# Shaping a nanobody against human IgGFc-binding protein

The surface this nanobody covers on human IgGFc-binding protein (FCGBP) is a stretch of beta strands edged by short loops. The strands display hydrophobic side chains alongside two arginines, while the loops offer glycine, alanine and aspartates.

Target sequence: AECQAWGDPHYVTLDGHRFNFQGTCEYLLSAPCHGPPLGAENFTVTVANEHRGSQAVSYTRSVTLQIYNHSLTLSARWPRKLQVDGVFVTLPFQLDSLLHAHLSGADVVVTTTSGLSLAFDGDSFVRLRVPAAYAGSLCGLCGNYNQDPADDLKAVGGKPAGWQVGGAQGCGECVSKPCPSPCT

Starting nanobody: QVQLVESGGALVQPGGSLRLSCAASGFTFSDEYMRWYRQAPGKEREWVATIMPSGHYTKYEDSVKGRFTISRDDARNTVYLQMNSLKPEDTAVYYCAKDDWYEGEKHWGQGTQVTVSS

Computed backbone of the complex, before any changes:
């Protein structure tokens, strides 16, 4: 299944739930919050969002995958580049038999032997693909991966800001103002 | 078996327009991100545009932004590239591709030649 954050931003969860959310903090996109299923690799994917001129919407500035005791970061500040543990690497990149990263169109794509893969277009579009082995074990903006889109925000009371993992309290959310139309 | 067939390339004058088509088969077209690439003589193939399955997201290489439009017709399994305000530097063989996350794009047709000259 694929989770998406795109535009300003529009989210589509692993279960197909669609919502818009304009916070500007760091948020949990997906992780096995009670530990991974037996035999599956643990991981964490977080996003850091920002305004880009308008206070009414935000955009994904960067995405970080933590897996295999490494941290891989893709960012709008350096399109078509990858940092591994804070250090730029040459693409295509291979980390032993664990993961591979390469360019595809505008995207930097990271693929792993666990079946997890991540793409970022260097601007605002994040795609996360998660293998079926993780079904039912996940939390974050991408939902719980149980094939029921209706419960994907239940753990945070329907409020995506509940997945904040970094930044100041109330990081430019639209809570105090109406958000404009989400898709332009 | 993935098959991609590009068409619509022609000789045009600078400032002219063309619409390229790519007929796709051998995969579930409506599920795939589709891309256009181009290759000028003696140069590496370069990415031009991308469109998501729903058609809601498009992205363009900077030199074509505002002049080219990618679109798709899922009922016809076809992706298009509308090229306006063509310049001599747009001269290339144009290829479509489906997104291939694991090894990059590996299925190419013969392409369609676009030539922009006075």

All structures and changes in binding here come from prediction, not experiment. Each step makes a replacement in the template, the best design so far. Residues are numbered sequentially along each chain, not by an antibody scheme.

1. What does Tyr57→Leu do in the binder's CDR2 loop? The tyrosine lies against the target's Phe125 and Asp121 and hydrogen-bonds to the latter. The replacement is predicted to diminish binding, so the template stands. No reliable pose emerges, but leucine lacks both the ring and the hydroxyl, and either could matter.

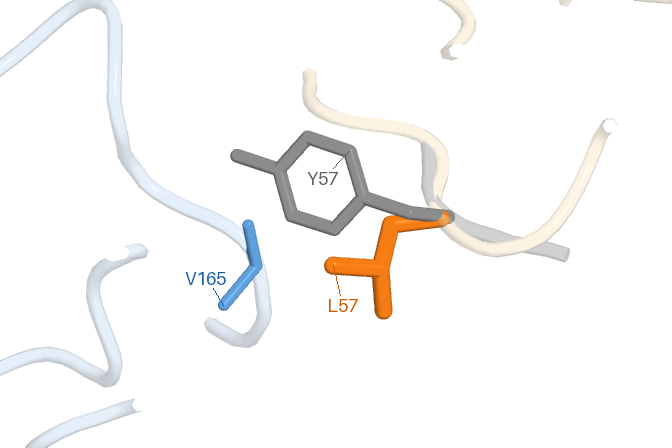
Tyr57→Leu near target Val165, with the old binder overlaid on the new pose (old side chain gray, new orange, target residues blue). Here and below, any dashes link polar atoms that lie close in one sampled model; the discussion ignores those that don't recur across predictions.

2. How does Asp99→Ser fare in CDR3? The aspartate forms a salt bridge with target Arg127 and a hydrogen bond with target Ser104. Predicted binding is weaker, and Asp99 stays. The variant cannot be placed with confidence; losing the charge that pairs with Arg127 is a plausible cause.

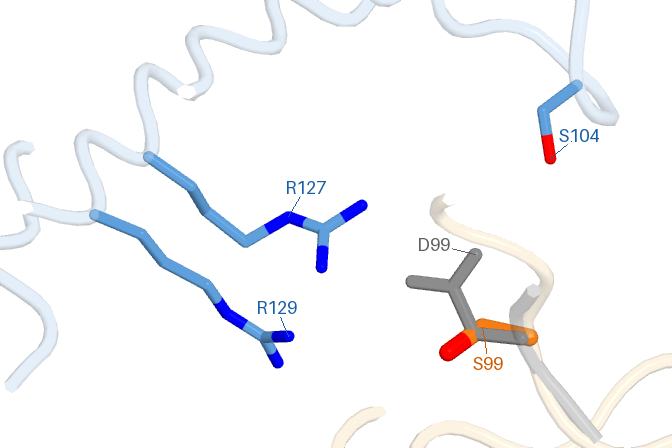
Asp99→Ser with target Ser104, Arg127 and Arg129.

3. What about Tyr57→Val? This puts a small, branched side chain where tyrosine meets the target's Asp121 and Phe125. The variant is expected to be a weaker binder and is set aside. Its pose is uncertain too, and together with leucine it suggests that hydrophobicity alone cannot stand in for this tyrosine.

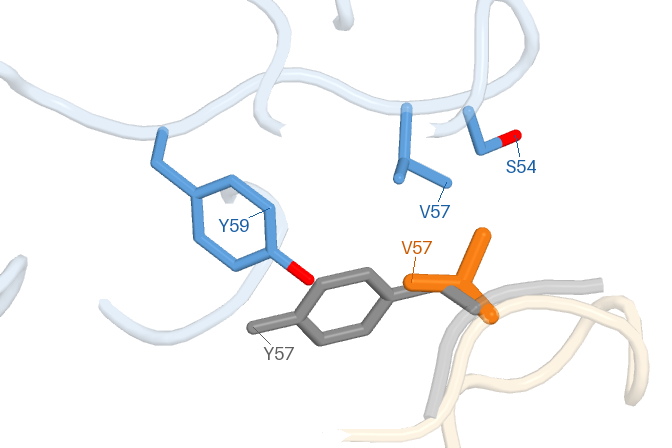
Tyr57→Val with target Ser54, Val57 and Tyr59, the old binder overlaid on the new pose.

4. What follows from Asp99→Glu? The acid that touches target Ser104 and Arg127 becomes one carbon longer. The modelled interaction gets much stronger, and this becomes the template. Glu99 gives up the Ser104 bond but bridges to both Arg127 and Arg129 on the target. Reaching the second arginine probably outweighs sitting near the target's like-charged Asp107, as well as the loosened contact between binder His56 and target Trp6.

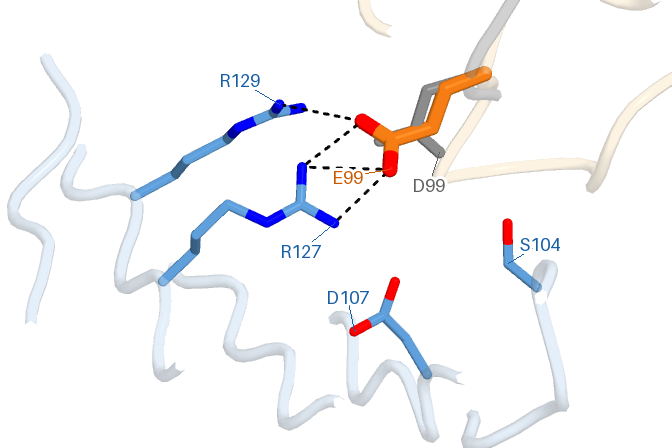
Asp99→Glu with target Ser104, Asp107, Arg127 and Arg129.

5. Does His56→Tyr in CDR2 make a difference? The histidine now only grazes target Trp6. Predicted binding is about the same, so His56 remains. Tyrosine does rest against Trp6, but that extra packing apparently adds little.

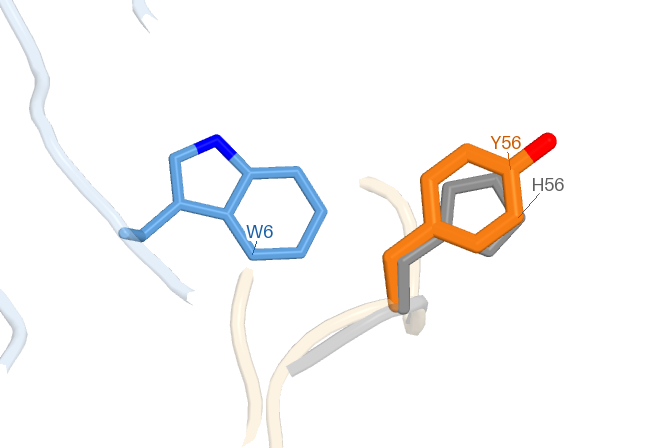
His56→Tyr with target Trp6.

6. How does Tyr33→Leu play out in CDR1? The tyrosine hydrogen-bonds to the target's Gln4 and leans on its Phe125 and Arg127. The replacement is predicted to impair binding and is dropped. Leucine merely brushes Arg127, probably lacking the reach and flat face of the ring. New polar contacts elsewhere, including a salt bridge from binder Lys59 to target Asp123, do not appear to compensate.

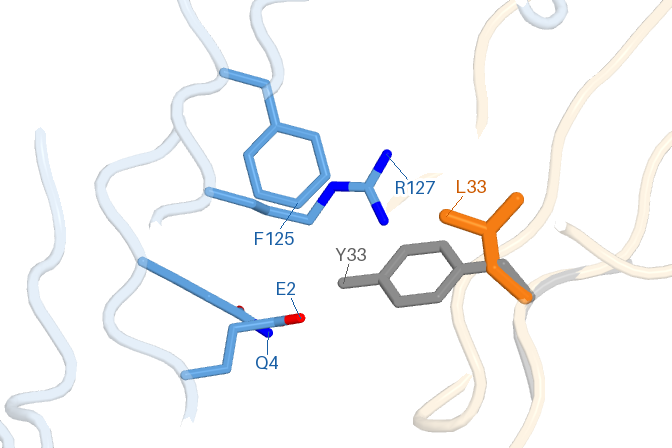
Tyr33→Leu with target Glu2, Gln4, Phe125 and Arg127.

7. What happens with the CDR2 charge reversal Lys59→Asp? The lysine sits against target Ala106 and Asp121. Predicted binding is far weaker, and the template keeps its lysine. There is no dependable pose to inspect, though a short acid would plausibly lose the packing and repel Asp121.

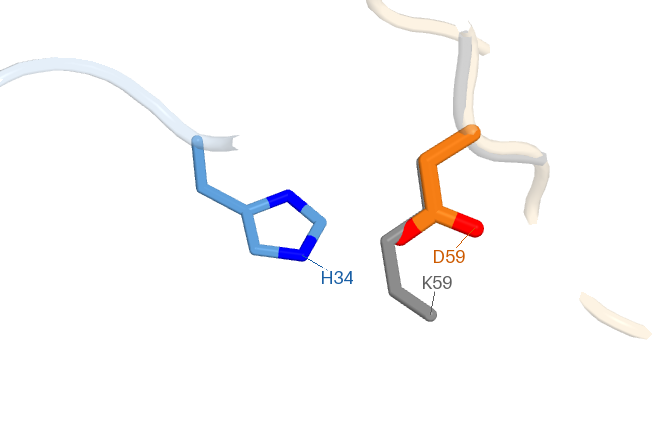
Lys59→Asp with target His34, the old binder overlaid on the new pose.

8. Where does His56→Glu lead? An acid replaces the histidine that skims target Trp6. This is predicted to boost binding and is carried forward. Glu56 nestles against Trp6 and forms a salt bridge with target Arg18. Since tyrosine also touched Trp6 without benefit, the charge is the likelier explanation.

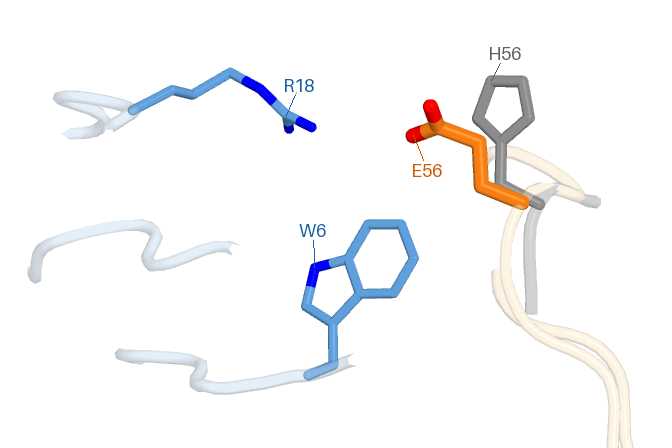
His56→Glu with target Trp6 and Arg18.

9. What is the effect of Lys106→Glu in CDR3? The lysine has no lasting contact with the target. The modelled interaction is essentially unchanged, and the template stays as it is. Glu106 hydrogen-bonds to target Ser104, and binder Tyr37 to the backbone of target Gly105. However, binder Glu105 and Trp101 lose their bonds to target Ser104 and His102, respectively, so gains and losses may cancel.

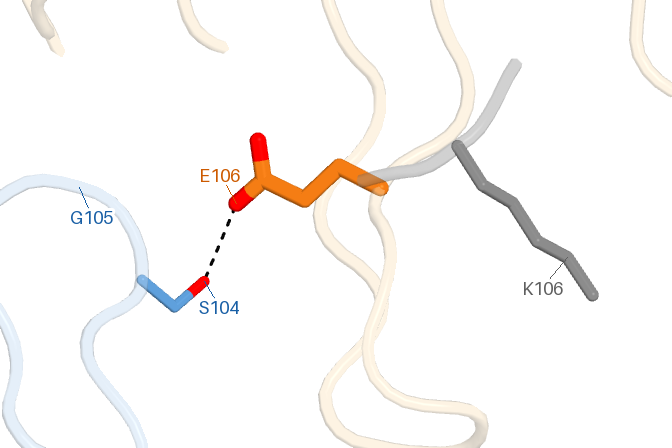
Lys106→Glu with target Ser104 and Gly105, the old binder overlaid on the new pose.

10. How does the interface respond to Arg35→Thr in CDR1? The arginine hydrogen-bonds to target Ser104, presses against Gly105 and pairs with Asp107, although it lies near the target's positive Arg127. The variant is expected to be a weaker binder, so Arg35 is retained. Threonine makes no steady contact, presumably being too short to reach, and has no charge to offer Asp107.

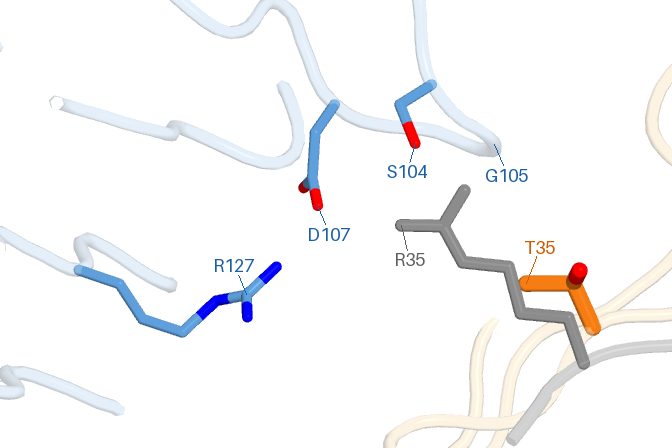
Arg35→Thr with target Ser104, Gly105, Asp107 and Arg127.

11. And Lys106→Asp? The lysine, still without a steady partner, gives way to the shorter acid. This is predicted to improve binding and gives a new template. Asp106 hydrogen-bonds to target Ser104, and binder Tyr37 to the target's Gly105 backbone. Meanwhile, binder Tyr33 loses its bonds to target Glu2 and Gln4, and binder Glu56 its bridge to Arg18. Glutamate gained the same bonds without benefit, so the shorter chain may simply fit better; the contacts alone do not settle it.

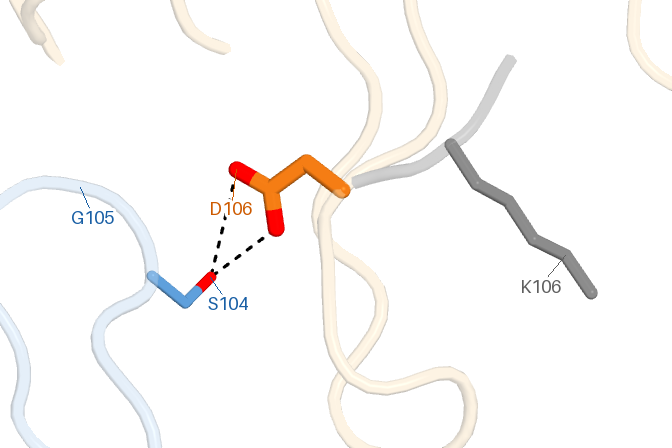
Lys106→Asp with target Ser104 and Gly105, the old binder overlaid on the new pose.

12. What comes of Glu105→Ala next door? In this template, the glutamate only just reaches target His102. Predicted binding holds about level, and Glu105 stays. Alanine makes the same faint contact while others reshuffle elsewhere, suggesting that this side chain contributes little here.

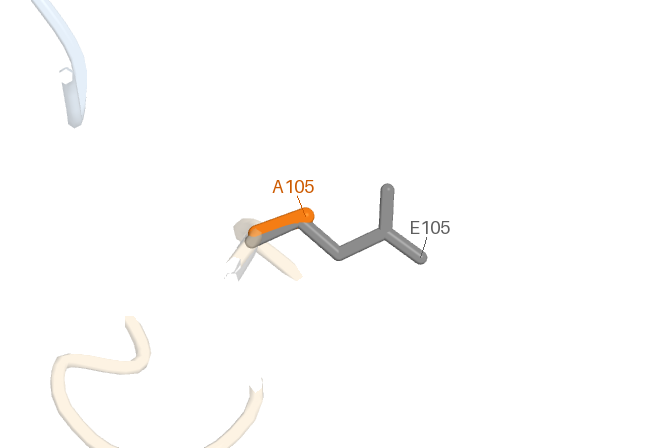
Glu105→Ala, with no target residue close enough to draw.

13. What does Glu99→Asp do in the current template? The glutamate pairs with target Arg127 and Arg129. The modelled interaction gets much weaker, so Glu99 is kept. Aspartate reaches only Arg127, and binder Arg35 loses part of its hold on target Ser104 and Gly105. Although binder Tyr33 and Glu56 regain polar contacts, the length to span both arginines seems to matter more, as in step 4.

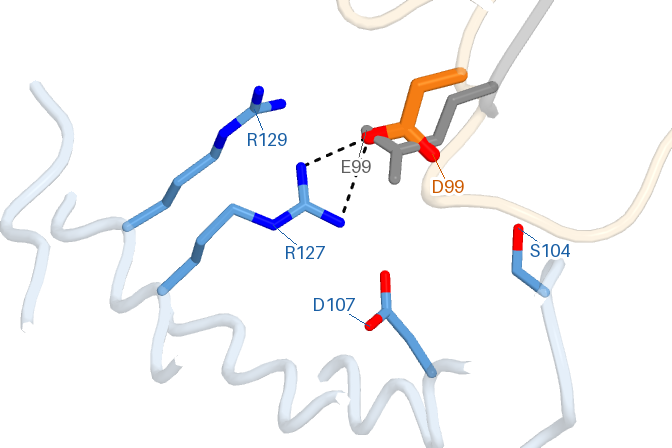
Glu99→Asp with target Ser104, Asp107, Arg127 and Arg129.

14. How does Asp106→Ser compare? The aspartate hydrogen-bonds to target Ser104, and serine is also small and polar. The replacement is predicted to diminish binding and is not adopted. Serine finds no lasting partner, though binder Tyr33 and Glu56 again recover polar contacts. Aspartate probably offers a combination of reach and bonding geometry that serine, glutamate and lysine do not match.

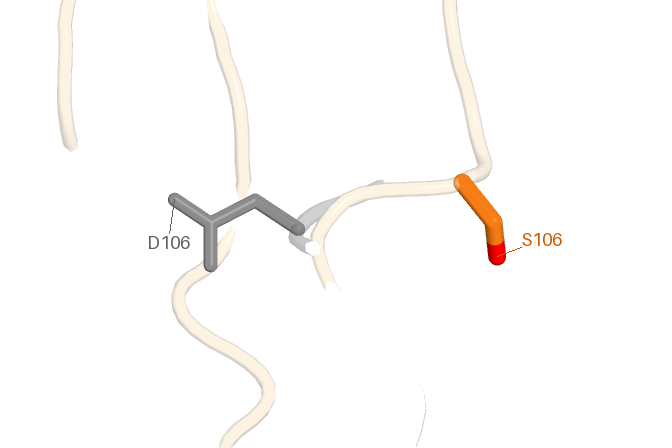
Asp106→Ser, the old binder overlaid on the new pose, with no target residue close enough to draw.

The best design overall comes from step 11 and carries His56→Glu + Asp99→Glu + Lys106→Asp. It is expected to be a far stronger binder than the starting nanobody, and its interface is modelled with confidence.

Final nanobody: QVQLVESGGALVQPGGSLRLSCAASGFTFSDEYMRWYRQAPGKEREWVATIMPSGEYTKYEDSVKGRFTISRDDARNTVYLQMNSLKPEDTAVYYCAKEDWYEGEDHWGQGTQVTVSS

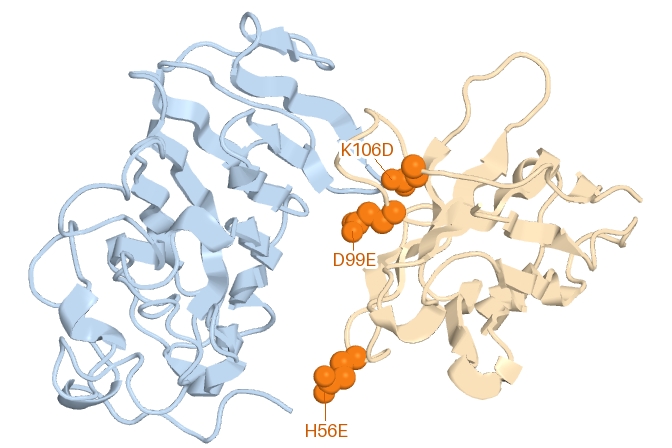
The final complex, with the target pale blue, the binder pale orange and side chains that differ from the start as orange spheres.

Against this target, the predictions favor well-placed charges of a particular length. On the binder, that means glutamate at 99 to span target Arg127 and Arg129, aspartate at 106 to meet target Ser104, and arginine at 35 to pair with target Asp107. Glutamate is also preferred at 56, beside target Trp6, although its bridge to Arg18 is absent from the final model.

The predictions also favor keeping binder Tyr33 and Tyr57 against target Phe125, and binder Lys59 beside target Asp121. Binder Trp101 covers a broad patch of the strands, while framework Tyr37 and Trp47 meet the target's Gly105 loop, though no step tests these three. The replacements to avoid are smaller aliphatic residues at 33 or 57, aspartate at 59, shorter side chains at 35 or 99, and serine at 106.